User: I have a minibinder designed against a CdiI immunity protein domain-containing protein from Methylocystis.

Target: MKVPDALYEMCGWFDLELEENIPEGSDDISYAIGHLSEDEKGIVKDFLTEILTGDPSDKELEAVWFDGGARVGFADQQHYRVYLEEIWRRLKAEGSSQGE

Starting design: QKISAKWREKALKLAEKELEKVVKETEEQIKKVSDPKEKRRLIEIVFYAFYRSFRNYVKANGPGISKKEFKELMKEARAPYKAQYDKLLELAEQ

This is the structural model for those sequences.
Amino acid sequence: MKVPDALYEMCGWFDLELEENIPEGSDDISYAIGHLSEDEKGIVKDFLTEILTGDPSDKELEAVWFDGGARVGFADQQHYRVYLEEIWRRLKAEGSSQGE
Amino acid sequence: QKISAKWREKALKLAEKELEKVVKETEEQIKKVSDPKEKRRLIEIVFYAFYRSFRNYVKANGPGISKKEFKELMKEARAPYKAQYDKLLELAEQ
């Protein structure tokens, strides 16, 4: 699957070293999103909106995660959905606060 | 330093021994898979599970380890993981 470059910029932060780099009071998702520009956040938000509203399977979301360049995997296939939905939720919340 | 050199050496030896088992098992599982993308995903799953397992071991069995000592230990343990991980990823792409 072809994914936008902005997804690559975000997902690439998920690797074996991530936990050691997270600042106090933050988490992995906030840290990864925080590296994106406002334009890149919009691109990721639009991409995830398209994918997640299209009734995707857990296997399809796993493909998005790895095609995005992430270097960590989960034994529970539902975990990719948990991560991508939470990323999407946070990006939507940011846009609502600023754009409205 | 609260973590003795003996404990540290024992922990790294344990990580290497368990890594050898994970690599051997991963190589055998990869033989049953033809799709390079599925091979890569398998590698990511088992290596991350192994990394977290070792991290939890250090946290449970090394009370009093400083944040700096912990980071240094995980970095040392990671070097053999990364070498084997990169080797398996190259193999999976062929």

How does it sit?

Model: All structures and binding outcomes here come from computation, not experiment. The binder mainly uses its second helix. There, Arg40, Arg41 and Glu44 gather around target Phe66, while Ile45 and Tyr48 cover the target loop from Val72 to Ala75, and Tyr51 rests on target Leu16. Binder Lys37 forms a salt bridge with target Asp67, as Arg55 does with target Glu19. From the third helix, Arg78 pairs with target Glu17 and Glu20.

Each design is compared with the best so far, called the reference.

User: What happens with lysine 67 to histidine and tyrosine 85 to tryptophan, both in the binder's third helix?

Model: The design ranks worse. Lys67 only grazes target Glu24, and Tyr85 only brushes target Arg71. The edited binder has no reliable pose, so neither edit can be singled out. The starting design remains the reference.

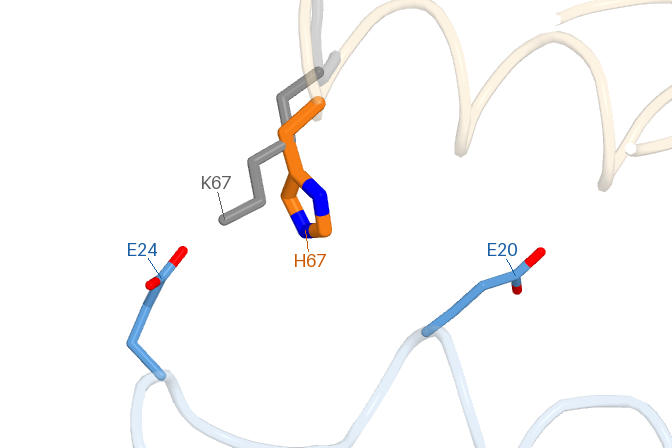
Lysine 67 to histidine, overlaid on the earlier pose near target Glu20 and Glu24, with the old side chain gray, the new orange and target residues blue. Dashes in these pictures mark polar contacts in a single prediction; the text goes by what most predictions agree on, which may be fewer bonds.

User: And arginine 55 to tyrosine, in the second helix?

Model: This is computed to be unfavorable. Arg55 lies against target Glu19 and pairs with its charge, which neutral tyrosine cannot do. That may be why the model no longer places the binder with confidence. Arg55 stays.

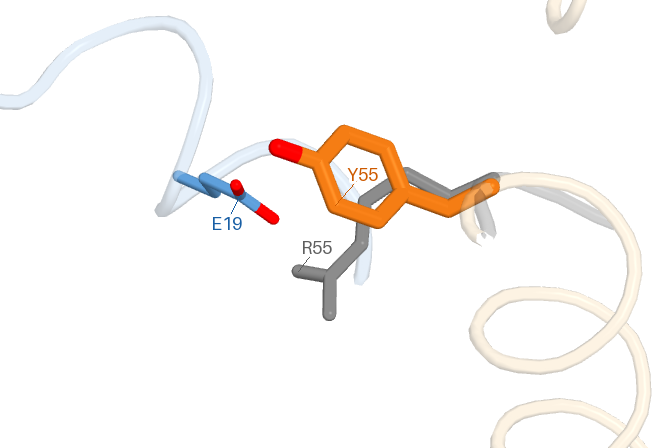
Arginine 55 to tyrosine, overlaid on the earlier pose beside target Glu19.

User: What about tyrosine 85 to arginine?

Model: Predicted binding is greatly improved, and this becomes the reference. Where tyrosine hardly reached the target, Arg85 forms a salt bridge with target Asp15, lies against Leu16 and Arg71, and hydrogen bonds to the Arg71 backbone. These gains apparently outweigh having two positive charges close together. Elsewhere, binder Arg41 and Glu44 gain salt bridges to target Glu62 and Arg71, respectively.

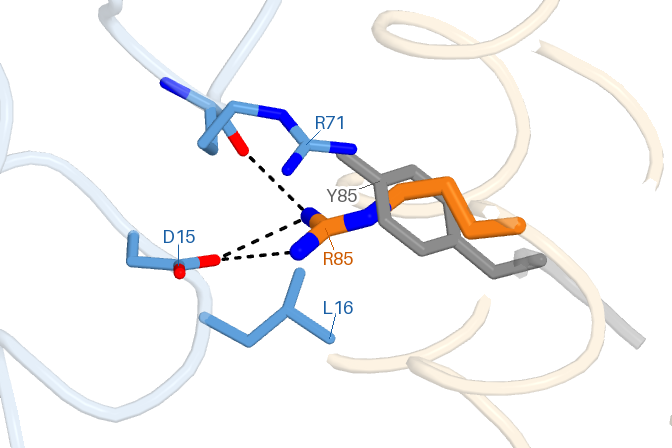
Tyrosine 85 to arginine, with target Asp15, Leu16 and Arg71.

User: Suppose we combine isoleucine 45 to tryptophan with arginine 85 to lysine?

Model: The pair ranks far worse, with no dependable pose, and is dropped. Tryptophan may be too large for Ile45's place against target Gly73 and Phe74. Lysine keeps the charge that suits target Asp15 but lacks arginine's broad hydrogen-bonding tip. Either could be responsible.

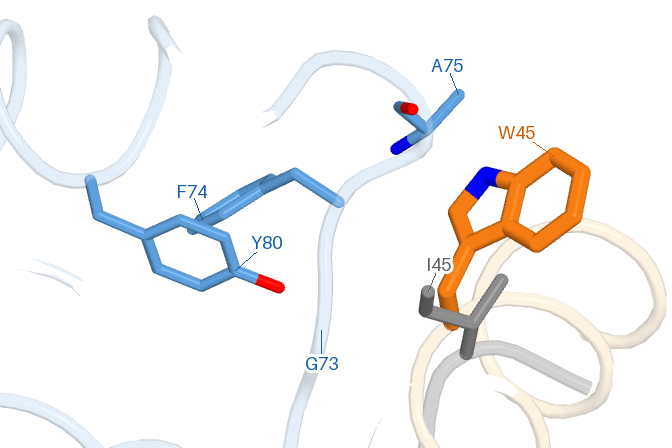
Isoleucine 45 to tryptophan, with target Gly73, Phe74, Ala75 and Tyr80.

User: How about tyrosine 51 to tryptophan with arginine 55 to glutamate?

Model: Together they are predicted to weaken binding, so neither is kept. Trp51 still touches target Leu16 and hydrogen bonds to its backbone, but loses tyrosine's hydrogen bond to Glu20. Glu55 replaces salt bridges to target Glu19 and Glu20 with a negative charge near Glu20. Repulsion is plausible, even though binder Arg52 picks up Glu19, but the edits are not separated.

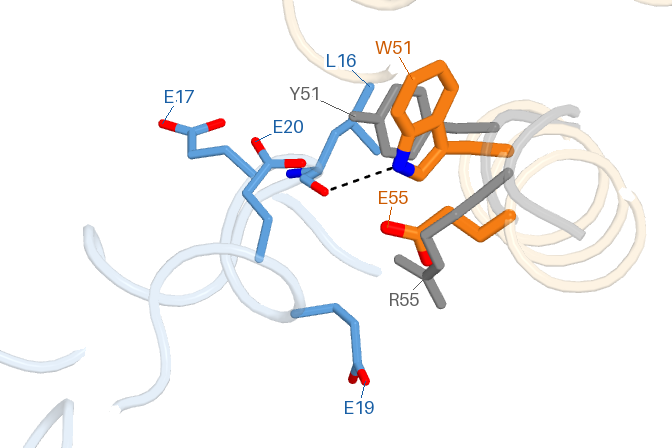
Tyrosine 51 to tryptophan and arginine 55 to glutamate, with target Leu16, Glu19 and Glu20.

User: What does arginine 85 to asparagine do?

Model: Predicted binding is sharply reduced, and the pose becomes uncertain. Short, neutral asparagine probably cannot span target Asp15 and the Arg71 backbone as arginine does. The reference keeps Arg85.

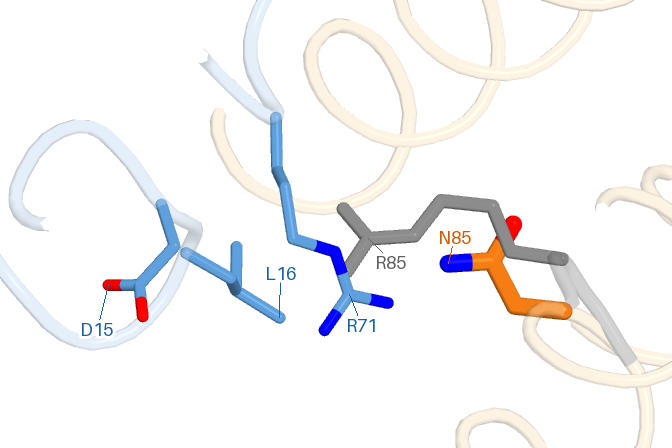
Arginine 85 to asparagine, with target Asp15, Leu16 and Arg71.

User: And isoleucine 45 to valine?

Model: Predicted binding is essentially unchanged. Valine retains the contacts with target Gly73 and Phe74 and also touches Ala75. A slightly smaller side chain with the same branching near the backbone seems to serve equally well. Ile45 is retained.

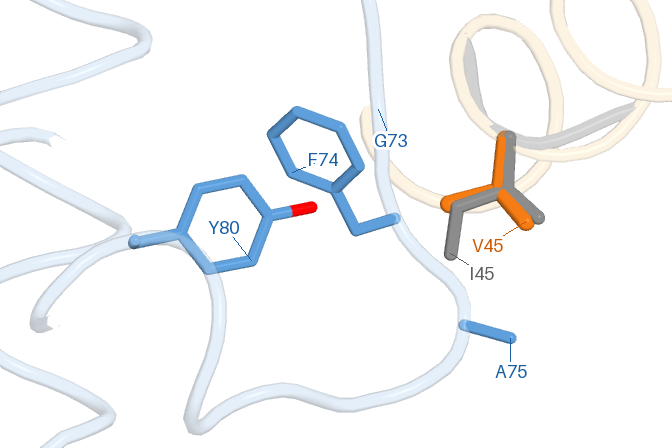
Isoleucine 45 to valine, with target Gly73, Phe74 and Ala75.

User: What if glutamate 44 to methionine accompanies arginine 85 to serine?

Model: That is computed to be strongly unfavorable and is set aside. No trustworthy pose emerges. Methionine cannot make Glu44's salt bridge to target Arg71, nor serine Arg85's to target Asp15. Both losses could matter.

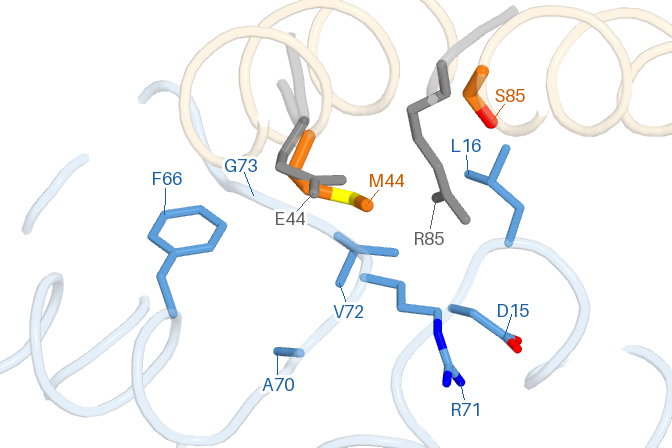
Glutamate 44 to methionine and arginine 85 to serine, with target Asp15, Phe66 and Arg71.

User: Next, arginine 40 to alanine with isoleucine 45 to leucine?

Model: This design ranks much worse, leaving the reference as it is. Arg40 rests on target Phe66 and hydrogen bonds to its backbone, a reach alanine lacks. Leucine branches differently from isoleucine and might fit target Gly73 and Phe74 less well. Without a reliable pose or separate edits, the cause stays open.

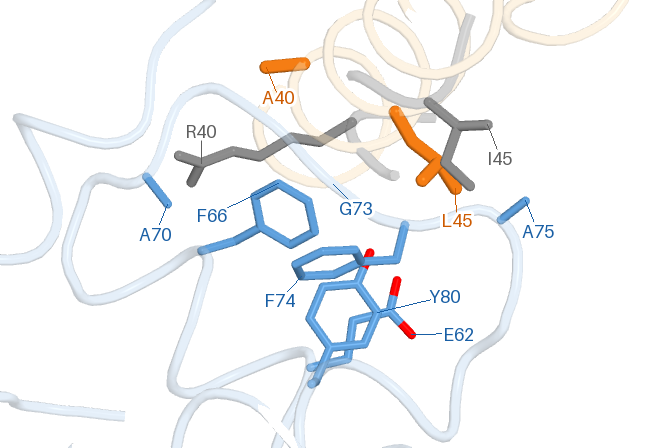
Arginine 40 to alanine and isoleucine 45 to leucine, with target Phe66, Gly73 and Phe74.

User: How does methionine 74 to histidine fare, in the binder's third helix?

Model: It is predicted to weaken binding substantially, so Met74 stays. Both side chains lie against target Glu20, but binder Tyr51 loses its packing there. The rigid ring may disturb its neighbors, though the contacts do not fully explain so large a drop.

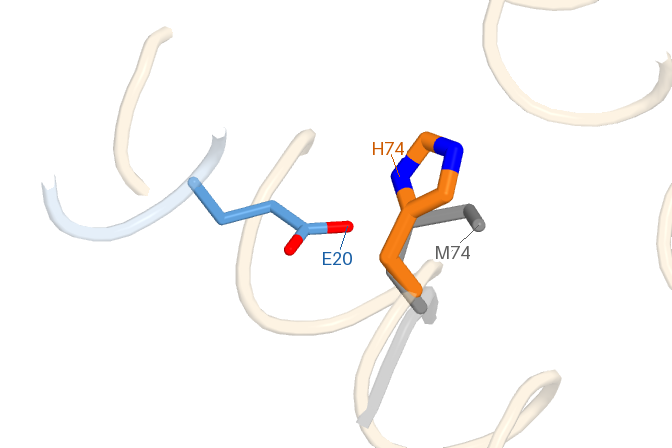
Methionine 74 to histidine, beside target Glu20.

User: And glutamate 9 to lysine, in the first helix?

Model: It ranks about the same and is not adopted. Neither side chain makes lasting contact with the target, which probably explains why reversing the charge matters little.

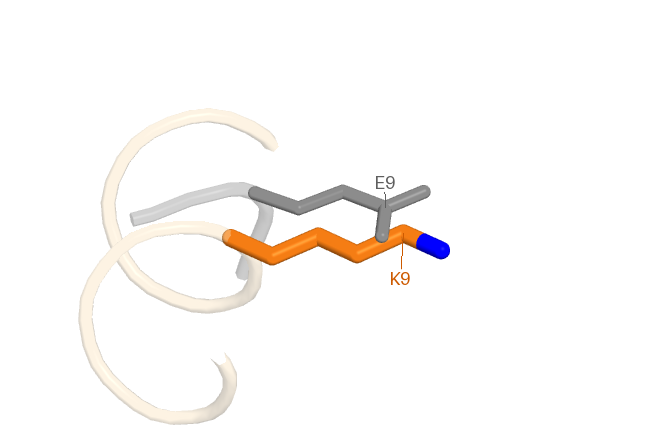
Glutamate 9 to lysine, with no target residue near enough to draw.

User: What about glutamate 44 to aspartate with tyrosine 48 to histidine?

Model: The pair is computed to be favorable, and both edits join Arg85 in the new reference. Asp44 gives up contact with target Phe66 but keeps the salt bridge to Arg71. His48 still touches target Leu16 and Val72, adds Phe74, and trades tyrosine's hydrogen bond to Glu19 for one to the Gly73 backbone.

Binder Lys37 and Arg41 also gain salt bridges to target Asp67, with Arg41 giving up its bridge to Glu62. The shorter side chains may let the helix settle better against the loop, but neither edit can take sole credit.

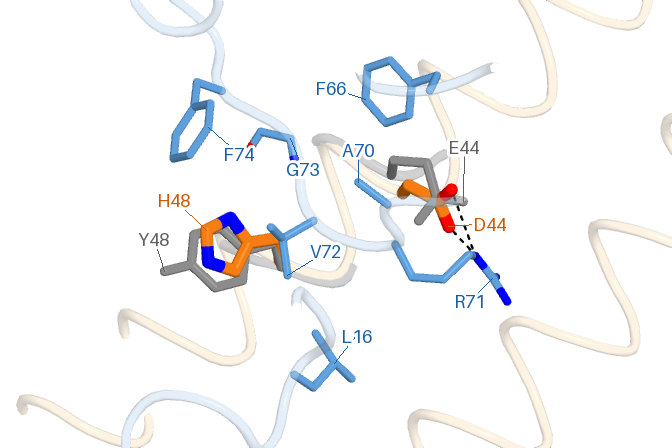
Glutamate 44 to aspartate and tyrosine 48 to histidine, with target Leu16, Arg71, Val72, Gly73 and Phe74.

User: Does lysine 67 to arginine change anything?

Model: Predicted binding holds about level, and Lys67 stays. Its salt bridge to target Glu24 gives way to a hydrogen bond from arginine to the backbone of target Ile22, apparently an even exchange.

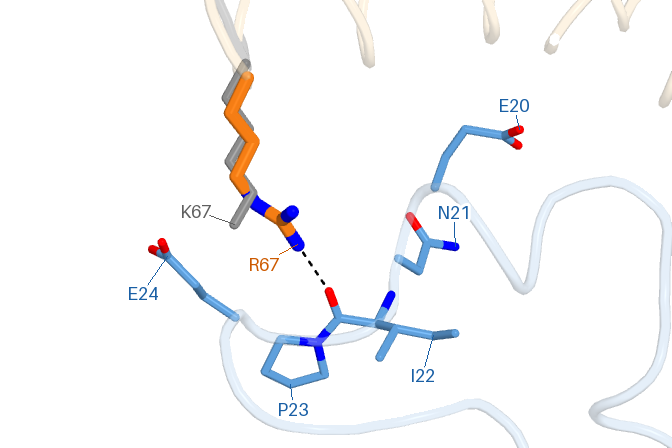
Lysine 67 to arginine, with target Ile22 and Glu24.

User: And arginine 41 to glutamine together with methionine 74 to histidine?

Model: Predicted binding is heavily reduced, with no firm pose, so both are discarded. Arg41 lies across target Glu62, Ala63 and Phe66 and forms a salt bridge with Asp67, which glutamine cannot. However, His74, in place of the methionine against target Glu20, already ranks far worse alone, so glutamine's share is unknown.

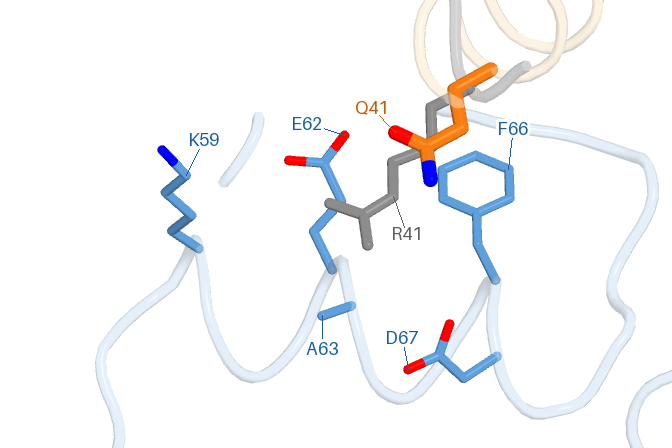
Arginine 41 to glutamine, with target Glu62, Ala63, Phe66 and Asp67.

User: What about phenylalanine 70 to leucine, in the third helix?

Model: The ranking is much the same. Binder Phe70 touches target Glu20, whereas leucine makes no persistent contact, suggesting that this packing contributes little. The reference is unchanged.

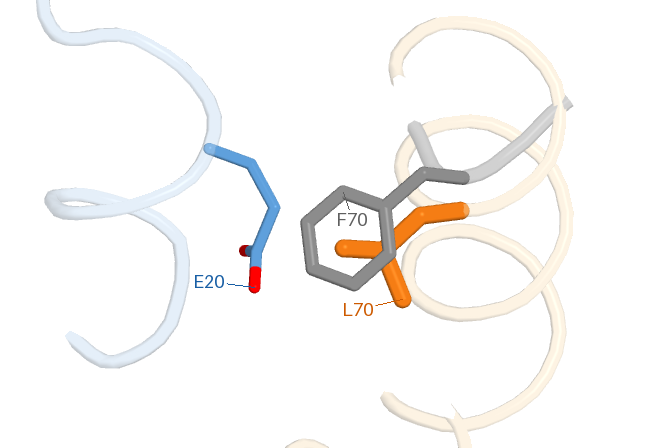
Phenylalanine 70 to leucine, near target Glu20.

User: What happens now with arginine 85 to tyrosine?

Model: Restoring the starting residue ranks far worse. Tyrosine merely skims target Arg71, losing the bond to its backbone and the salt bridge to Asp15. Binder Lys37 and Asp44 lose their salt bridges too, suggesting that Arg85 steadies the wider interface. It stays.

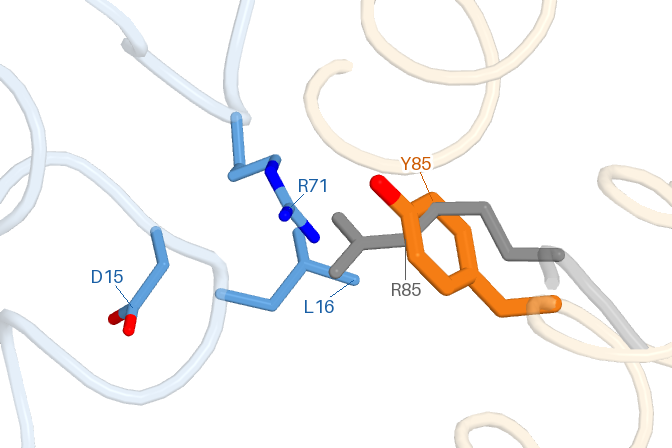
Arginine 85 to tyrosine, with target Asp15, Leu16 and Arg71.

User: And glutamine 29 to leucine, in the first helix?

Model: This is computed to be roughly neutral and is not carried forward. Neither residue engages the target consistently, so the added hydrophobic surface seems to have no partner there.

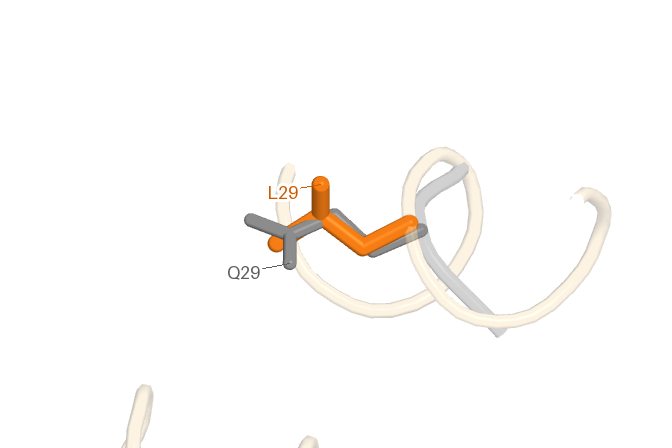
Glutamine 29 to leucine, with no target residue near enough to draw.

User: How about isoleucine 45 to tyrosine?

Model: It is predicted to weaken binding greatly, so Ile45 remains. Tyrosine still meets target Gly73 and Phe74 but loses Phe66. Binder His48 also loses target Phe74, and Arg85 loses target Leu16 and the Arg71 backbone bond. Since valine is tolerated, the bulky ring probably displaces neighboring contacts.

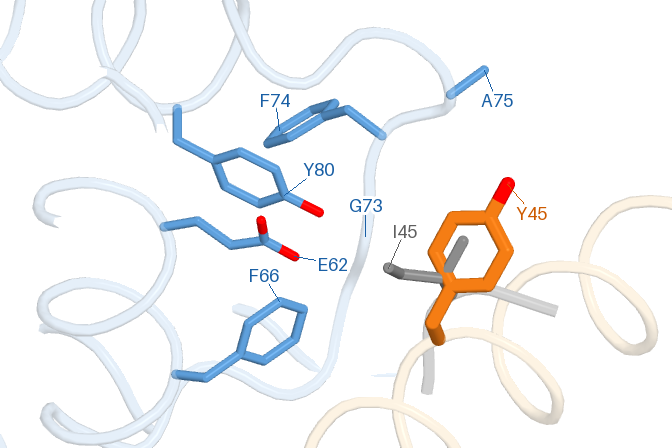
Isoleucine 45 to tyrosine, with target Phe66, Gly73 and Phe74.

User: Which design is best overall, and what does this target want?

Model: The best carries tyrosine 85 to arginine, glutamate 44 to aspartate and tyrosine 48 to histidine. It ranks far better than the start, with a confidently predicted interface.

Final design: QKISAKWREKALKLAEKELEKVVKETEEQIKKVSDPKEKRRLIDIVFHAFYRSFRNYVKANGPGISKKEFKELMKEARAPYKAQRDKLLELAEQ

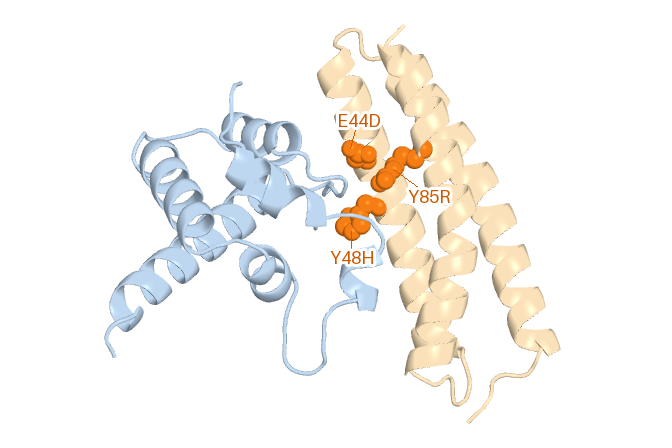
The final complex, with the target pale blue, the binder pale orange and side chains that differ from the start as orange spheres.

The predictions most clearly favor arginine at binder position 85, linking target Asp15 to the Arg71 backbone. Along the target loop from Arg71 to Phe74, they favor compact binder residues: isoleucine or valine at 45, and acidic Asp44 paired with the hydrogen-bonding ring of His48.

Positive charges face the acidic patches on either side. Binder Lys37 and Arg41 meet target Asp67, while Arg55, Arg78 and Lys82 meet the stretch from Asp15 to Glu20, though of these only Arg55 is edited alone. Binder Tyr51 and flexible Met74 pack around target Glu20.

Binder positions 9, 29, 67 and 70 tolerate the single edits tried. The predictions argue against replacing Arg85, removing the positive charge at 55, putting a bulky aromatic at 45, or using histidine at 74.